Minibinder variants against the bacterial protein YfiA

YfiA is a bacterial ribosome-associated protein involved in the cold shock response. The site addressed here spans neighbouring helices, the loops leading into them and a little of the adjacent strands. It combines a nonpolar patch around a tyrosine with basic residues on one side and acidic residues on the other.

Target sequence: MLKITSKQLEVTAPIRERIESRFEKLSRHDVQLINPHVIITEEKPGFKIEASVGIPNGELFAQAKHDNLYAAITAMGQKLEKQLNRLTHKPEAQRFASIDHSEEAINVEEDYEEEDAA

Starting minibinder, 89 residues: NNDEEQPGETERERLERMLRRFQRQYYMIKRFLKEMLAARAALRATFDEGSEDDREELEDIEEDIVFAKADVKYVERFIREYKRQLAAL

Predicted complex (target, then binder):
């Protein structure tokens, strides 16, 4: 069951459903998801979204920062998907990496100085 | 839910705070929707039907567009409700 923690924004039903659907996409990899949890924090500037979820042989963790919450949700979901893809598609010379990898194990775009178009 | 009364806050002040919160979310989701529509147009211009990456990216954008449209309507309903309550004070 997905748990979402937020203090600064109303987590609307569509927001919850979108986050749930991103975790559902992870389950398409034929992997059990355990205790998915999302934390949304308003920072100045912008927002940070953090996601964690257990899997049988480890744990996935992603964090994304963006001045637009909705873009942060997208980035978070994409990072989780890339992590799971790496764990399930790694070359035989690299077995499933331990889940203790930080951002360097994630091959995603940086959330650096990105700004929404006016 | 972030609708909690704050110490010393009047009913009018609470409603105005909640209205401003939903208005901020409204502008954020509208901006996001505009960006996703632009991203979809950009992807369609170079779309490779044989590319699994392109198909997955398009699906993701389409889902974000559906989500964004739903949240706009959801948030608009709350904005109208808070405005109605303020008018009744």
């Amino acid at each position: 069951m997905l748990k979402i923690t937020s203090k600064q924004l109303e987590v609307t039903a569509p927001i919850r459903e979108r986050i749930e659907s991103r975790f559902e996409k992870l389950s398409r990899h034929d992997v059990q998801l355990i205790n998915p949890h999302v934390i949304i924090t308003e920072e100045k500037p912008g927002f940070k979204i953090e996601a964690s979820v257990g899997i049988p042989n480890g744990e996935l963790f992603a964090q994304a920062k963006h001045d637009n919450l909705y873009a942060a949700i997208t980035a978070m979901g994409q990072k989780l998907e890339k992590q799971l893809n790496r764990l399930t598609h790694k070359p035989e010379a690299q077995r499933f990496a331990s889940i203790d990898h930080s951002e360097e194990a994630i091959n995603v775009e940086e959330d650096y100085e990105e700004e929404d178009a006016a | 839910n972030n609708d909690e009364e704050q110490p010393g806050e009047t009913e009018r002040e609470r409603l105005e705070r909640m209205l401003r919160r939903f208005q901020r979310q409204y502008y954020m989701i509208k901006r996001f929707l505009k960006e996703m529509l632009a991203a979809r147009a950009a992807l369609r211009a170079t779309f490779d039907e044989g590319s699994e990456d392109d198909r997955e990216e398009l699906e993701d954008i389409e889902e974000d567009i559906v989500f964004a449209k739903a949240d706009v309507k959801y948030v608009e309903r709350f904005i109208r409700e808070y405005k109605r309550q303020l008018a009744a004070l």

All structures and effects on binding described here were computed, and none was tested by experiment. Each trial made one substitution in the parent, meaning the best design up to that point.

The starting binder met the target mainly through two helices. Its first helix lay near target Glu10, Glu42, Phe47, Asn68 and Tyr70. Its second covered target Thr12, Pro14, Ile15 and Tyr70, and turned acidic side chains toward target Arg18, Arg22 and Lys25.

In trial 1, with binder Phe67 to Asp, the design was predicted to bind far less avidly. The phenyl ring, on the second helix, had rested against target Pro14, Ile15, Arg18 and Tyr70. The variant could not be placed reliably, so its contacts are unknown, but a small charged group is probably a poor substitute on this largely nonpolar surface.

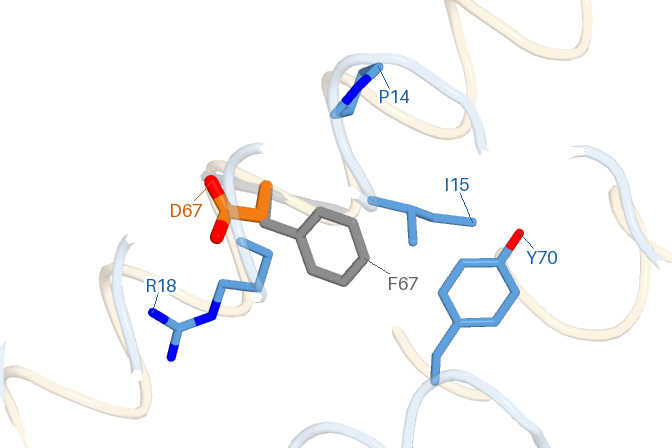
Binder Phe67 to Asp laid onto the parent's pose, with the old side chain gray, the new one orange, and target Pro14, Ile15, Arg18 and Tyr70 blue. The close-ups each come from a single predicted structure, whose polar contacts are dashed; a bond that most other predictions lack is treated as absent in the text.

Trial 2 compared Gln25 to Leu, on the binder's first helix, with the parent, and the computed outcome was negative for binding. Glutamine had hydrogen bonded to the backbone of target Glu10 and to target Tyr70. Leucine, whose side chain cannot form such bonds, lay against target Pro14 and Ile15 in a shifted pose, and binder Asp71 and Tyr74 lost contacts with target Thr12.

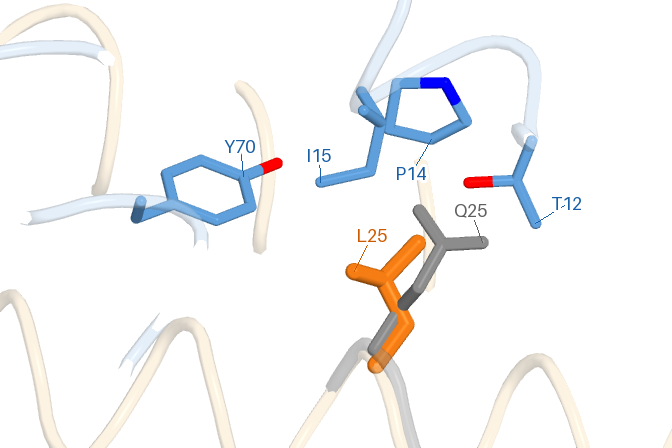
Binder Gln25 to Leu, with target Thr12, Pro14, Ile15 and Tyr70.

In trial 3, the predicted outcome of binder Asp64 to His for engagement of the target was a large loss. This second-helix aspartate had formed salt bridges with target Arg18 and Arg22 and a hydrogen bond with Thr74. Histidine hydrogen bonded to target Arg18 and Thr74, but the pose moved and binder Asp60 lost its bridge to target Lys25. Hydrogen bonding apparently could not replace the negative charge.

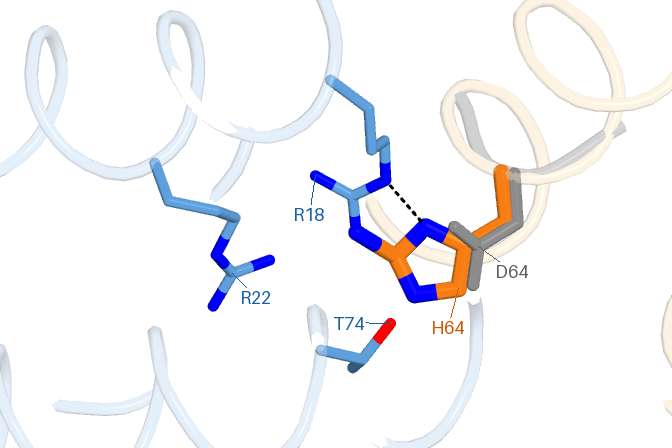
Binder Asp64 to His, with target Arg18, Arg22 and Thr74.

With binder Gln25 to Ile, in trial 4, the design was expected to bind less avidly. Glutamine's hydrogen bonds gave way to nonpolar contact with target Thr12 and Ile15. The altered pose also drew binder Asp71 away from target Thr12 and Pro14 and close to Glu17, where the like charges may have repelled each other.

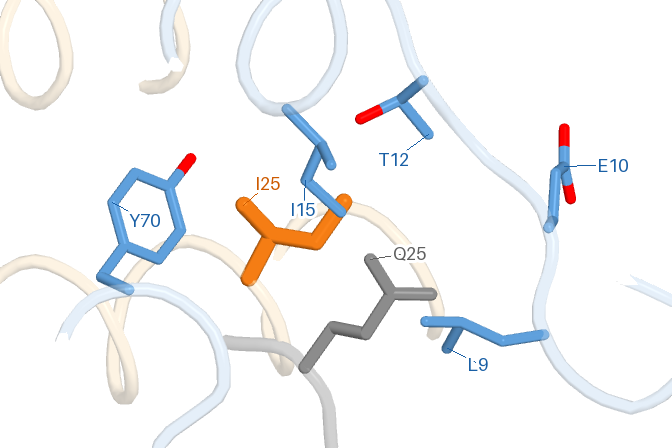
Binder Gln25 to Ile, with target Glu10, Thr12, Ile15 and Tyr70.

Trial 5 set Phe22 to His, on the binder's first helix, against the parent, and the modelled effect on binding was negative. Phenylalanine had leaned on target Glu10, which the smaller, more polar ring only grazed. As the pose shifted, binder Gln25 traded its bond to the target Glu10 backbone for one to Thr12, suggesting that phenylalanine helped position the helix along this loop.

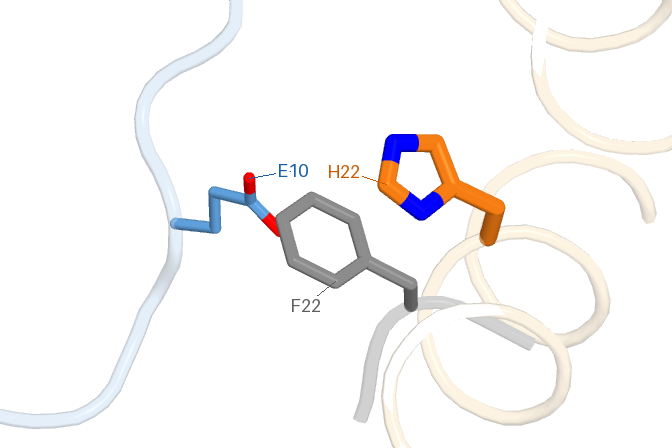
Binder Phe22 to His, with target Glu10.

In trial 6, the computed result of binder Asp71 to Ile was a large loss of engagement. From the second helix, aspartate had hydrogen bonded to target Thr12 and Tyr70 while touching Pro14. Isoleucine kept only the proline contact, and the binder moved, loosening its Gln25 and Tyr74 from the target. The aspartate's polar bonds probably helped hold the interface in register.

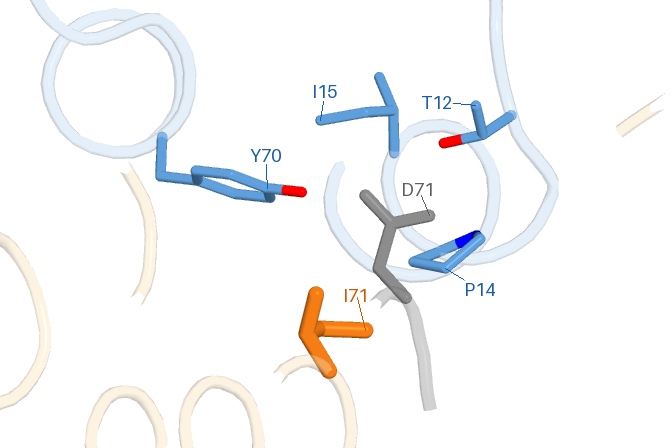
Binder Asp71 to Ile, with target Thr12, Pro14, Ile15 and Tyr70.

With binder Asp64 to Tyr, in trial 7, predicted binding was much weaker. The salt bridges to target Arg18 and Arg22 disappeared, and the ring settled against target Tyr70 and Ala71. In the new pose, binder Met28 left target Asn68 and Tyr70. As with histidine, a ring seemed ill suited to a place that had held a compact acid.

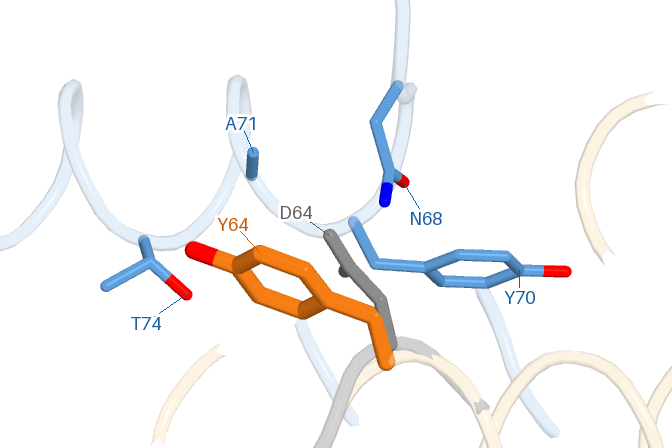
Binder Asp64 to Tyr, with target Asn68, Tyr70, Ala71 and Thr74.

Trial 8 compared binder Met28 to Asn with the parent, and the computed outcome was strongly negative for binding. Methionine had reached from the first helix to lie among target Phe47, Asn68 and Tyr70. Asparagine preserved only the backbone hydrogen bond to target Asn68. The lost nonpolar contact likely outweighed a new bond from binder Asn1 to the backbone of target Ser6.

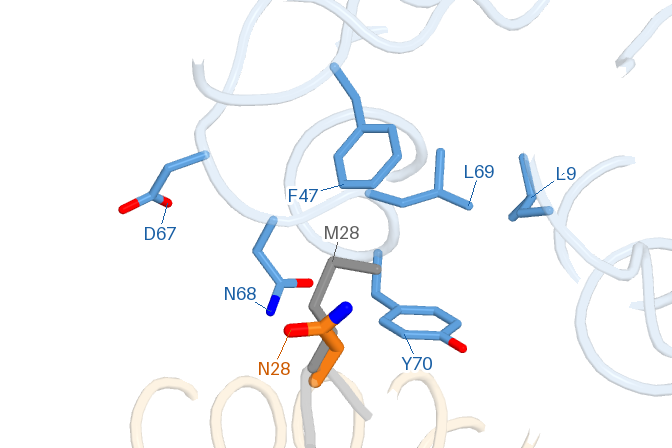
Binder Met28 to Asn, with target Phe47, Asn68, Leu69 and Tyr70.

In trial 9, the predicted outcome of binder Asp71 to Leu for engagement was a loss. The pose shifted and the hydrogen bonds to target Thr12 and Tyr70 were gone, although leucine still touched Pro14 and Tyr70. Retaining the tyrosine contact may explain why it cost less than isoleucine.

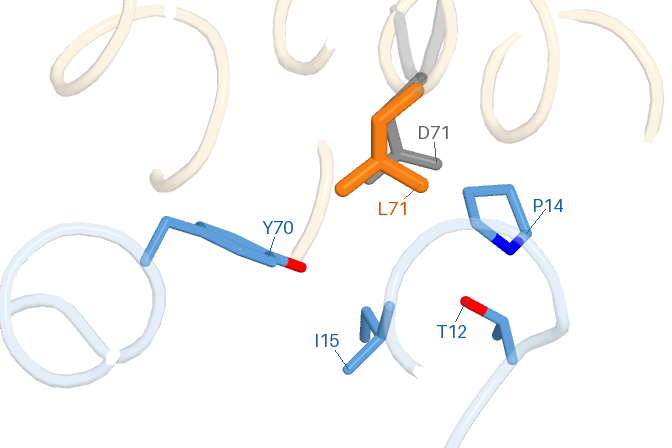
Binder Asp71 to Leu, with target Thr12, Pro14, Ile15 and Tyr70.

With binder Asp60 to Asn, in trial 10, the design was expected to bind about as before, and the parent was retained. This second-helix aspartate had paired with target Arg18, Arg22 and Lys25 and hydrogen bonded to Gln78. Asparagine bonded to target Arg22 and touched Thr74. In a shifted pose, binder Met28 lost target Asn68 and Tyr70, while binder Phe32 gained target Phe47 and Leu69, perhaps offsetting the losses.

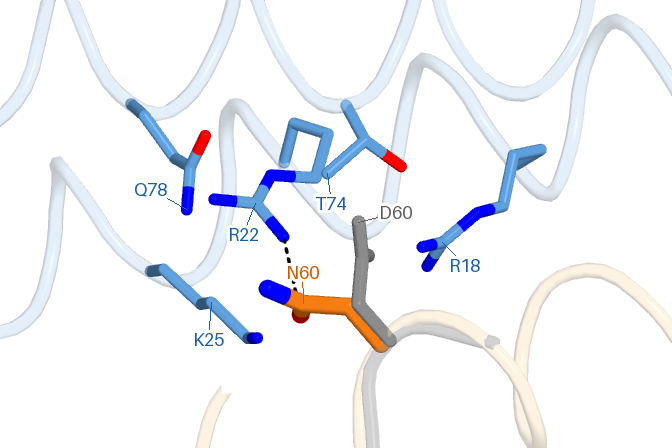
Binder Asp60 to Asn, with target Arg18, Arg22, Lys25, Thr74 and Gln78.

Trial 11 set binder Gln25 to Lys against the parent, and the modelled effect on binding was strongly negative. Lysine reproduced none of glutamine's hydrogen bonding and merely brushed target Thr12. The pose changed, and binder Asp71 lost its bond to that threonine. The added positive charge appeared to find no partner.

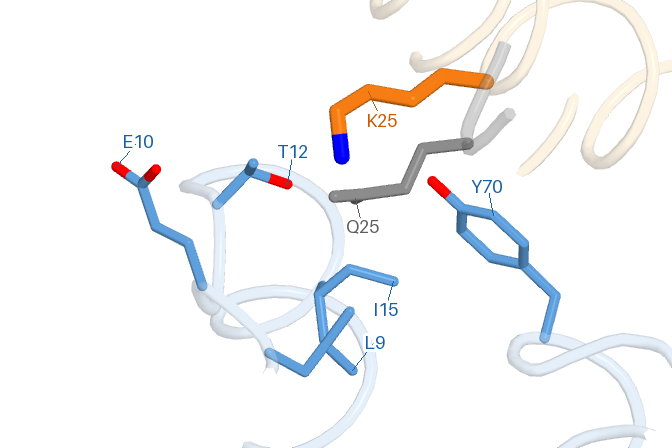
Binder Gln25 to Lys, with target Glu10, Thr12, Ile15 and Tyr70.

In trial 12, the computed result of binder Glu35 to Lys was essentially no change in engagement, so the parent stayed. Neither side chain made lasting contact with the target from this first-helix position, which may be why reversing the charge mattered little. Binder Asp60, Phe67 and Ala68 picked up contacts, while binder Met28 lost some.

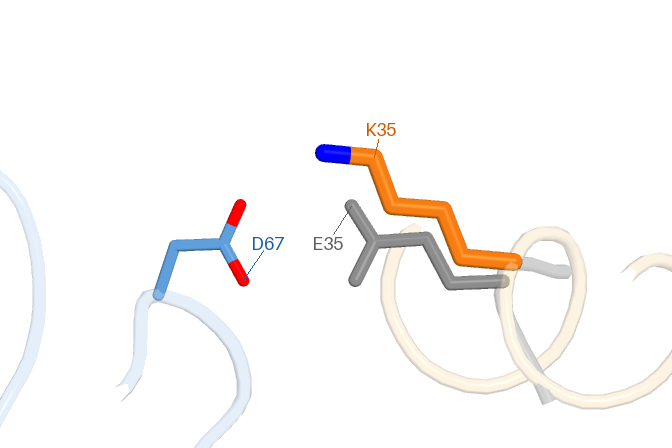
Binder Glu35 to Lys, with target Asp67.

With binder Gln25 to Asp, in trial 13, the design was predicted to bind far less avidly. Aspartate hydrogen bonded to target Thr12 and Tyr70 but not to the Glu10 backbone, possibly because it is shorter and lacks glutamine's donor group. The accompanying shift broke salt bridges from binder Asp60 to target Arg22 and Lys25, and from binder Asp64 to target Arg18.

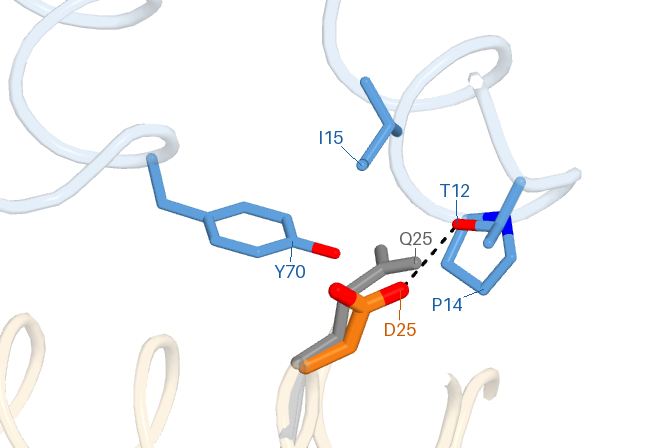
Binder Gln25 to Asp, with target Thr12, Pro14, Ile15 and Tyr70.

Trial 14 compared binder Gln25 to Tyr with the parent, and the computed outcome was strongly negative for binding. Tyrosine kept the bond to the target Glu10 backbone and touched Leu9, but lost the bond to target Tyr70. The pose moved and binder Met28 parted from target Asn68 and Tyr70, suggesting that the ring was too bulky for the original arrangement.

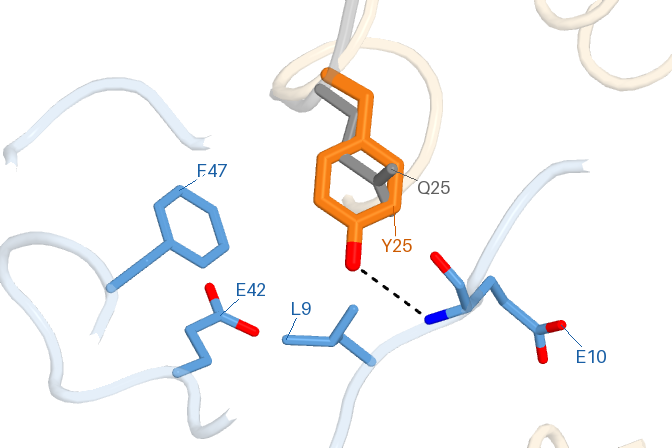
Binder Gln25 to Tyr, with target Leu9, Glu10, Glu42 and Phe47.

In trial 15, the predicted outcome of binder Arg24 to His for engagement was a loss. Arginine had extended from the first helix to form a salt bridge with target Glu42. Histidine, shorter and mostly uncharged, found no consistent partner. A new bond from binder Arg21 to the target Gln8 backbone apparently did not compensate.

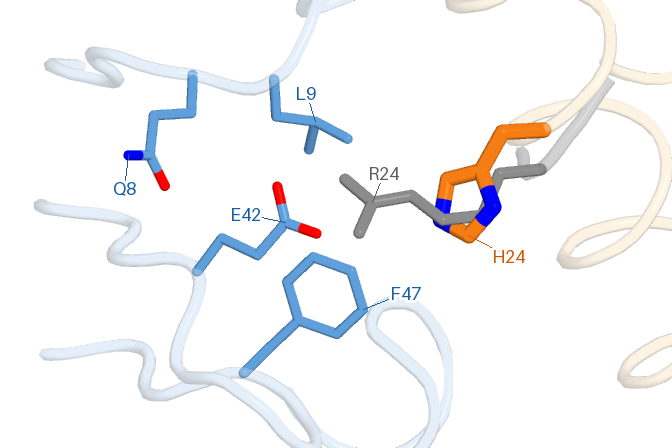
Binder Arg24 to His, with target Gln8, Leu9, Glu42 and Phe47.

With binder Phe67 to Gln, in trial 16, modelled binding was weaker. The ring's broad contact shrank to a glancing touch on target Arg18. In the shifted pose, binder Asp71 lost its hydrogen bonds to target Thr12 and Tyr70 and approached the like-charged Glu17. The ring thus seemed to support neighbouring polar contacts as well as making its own.

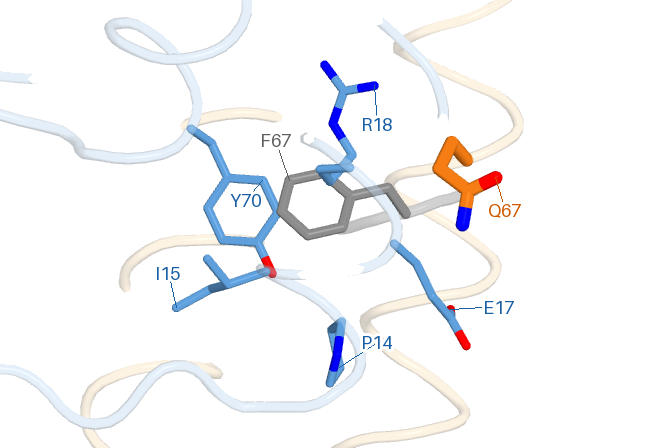
Binder Phe67 to Gln, with target Pro14, Ile15, Glu17, Arg18 and Tyr70.

Trial 17 set binder Ile29 to Val against the parent, and the computed outcome was positive for binding, making this variant the new parent. Both side chains lay against target Tyr70 from the first helix. Valine is one carbon smaller and may have fitted more easily, but the unchanged contacts did not explain the gain.

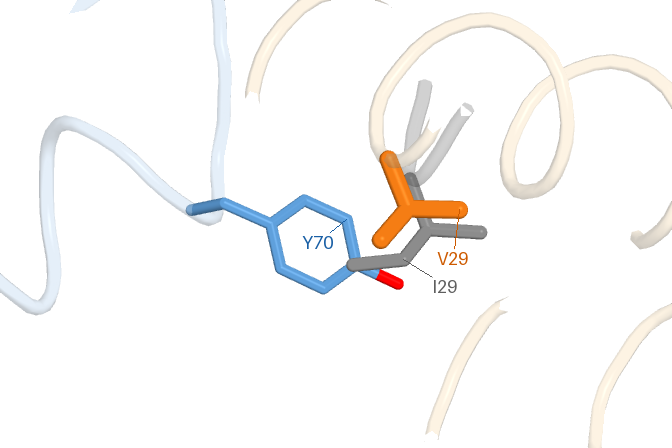
Binder Ile29 to Val, with target Tyr70.

In trial 18, the predicted result of binder Phe67 to Ser, made in the parent carrying Val29, was a large loss of engagement. Serine scarcely reached target Arg18, probably leaving the ring's former patch uncovered. The binder shifted, its Asp60 and Glu63 lost their bridges to target Arg18, and its Ala70 left target Pro14.

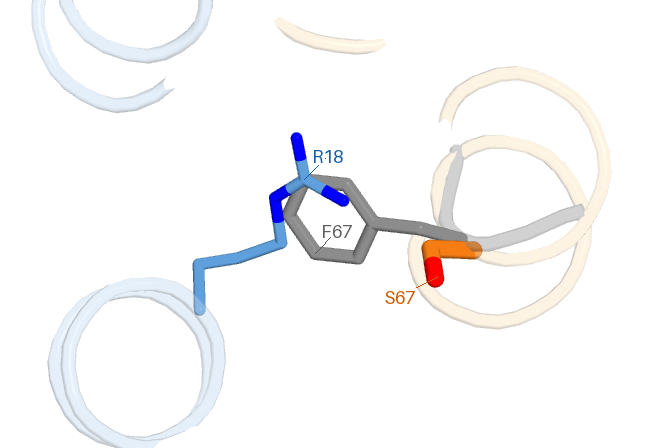
Binder Phe67 to Ser, with target Arg18.

With binder Tyr27 to Pro, in trial 19, the design was expected to bind more avidly, and the substitution was kept. Neither residue held a steady contact with the target. Elsewhere, binder Asn2 gained a hydrogen bond and binder Arg21 a salt bridge to target Glu10, and binder Arg24 bonded to the target Gln8 backbone. Binder Gln25 lost its bond to target Tyr70, and binder Met28 left target Asn68. Proline tends to bend or break helices, so it may have acted indirectly by reshaping the first helix.

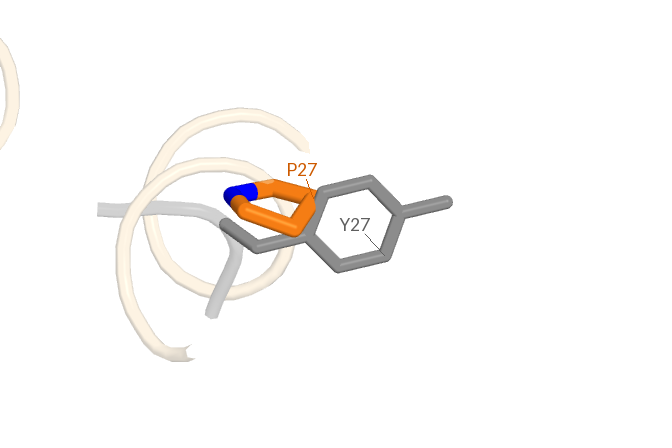
Binder Tyr27 to Pro, with the parent laid onto the variant's pose and no target residue near enough to draw.

The best design overall combined Ile29 to Val with Tyr27 to Pro. It ranked far above the start in predicted binding, and its interface was modelled with confidence.

Final sequence: NNDEEQPGETERERLERMLRRFQRQYPMVKRFLKEMLAARAALRATFDEGSEDDREELEDIEEDIVFAKADVKYVERFIREYKRQLAAL

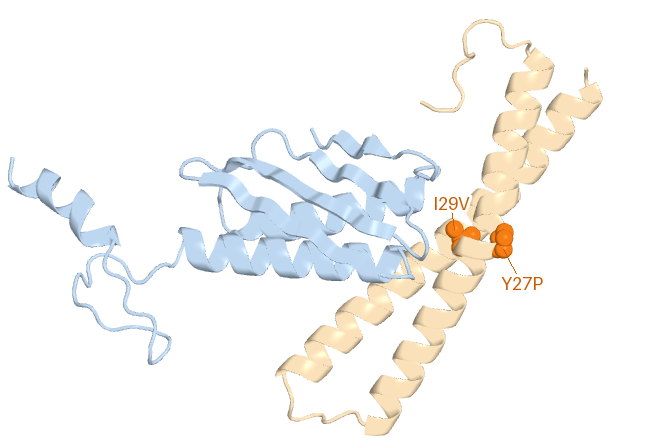
The whole final complex, with the target pale blue, the binder pale orange and the side chains that differ from the start as orange spheres.

On the binder's second helix, the predictions favored an aromatic Phe67 against target Arg18 and Tyr70, flanked by compact acids: binder Asp64 for target Arg18 and Thr74, and binder Asp71 for target Thr12 and Tyr70. They argued against smaller polar residues at binder position 67, rings at 64 and aliphatic side chains at 71. Charge mattered unevenly, since binder position 60 tolerated a neutral amide despite its salt bridges.

On the first helix, they favored binder Phe22 beside target Glu10, a long basic Arg24 reaching target Glu42, and a nonpolar Met28 against target Phe47, with histidine at 22 or 24 and asparagine at 28 best avoided. Binder Gln25, a neutral amide bonded to the target Glu10 backbone, outperformed every aliphatic, aromatic and charged replacement tried. The predictions also preferred valine at binder position 29 and, alongside it, proline at 27, although neither preference was explained by a new contact from the substituted side chain.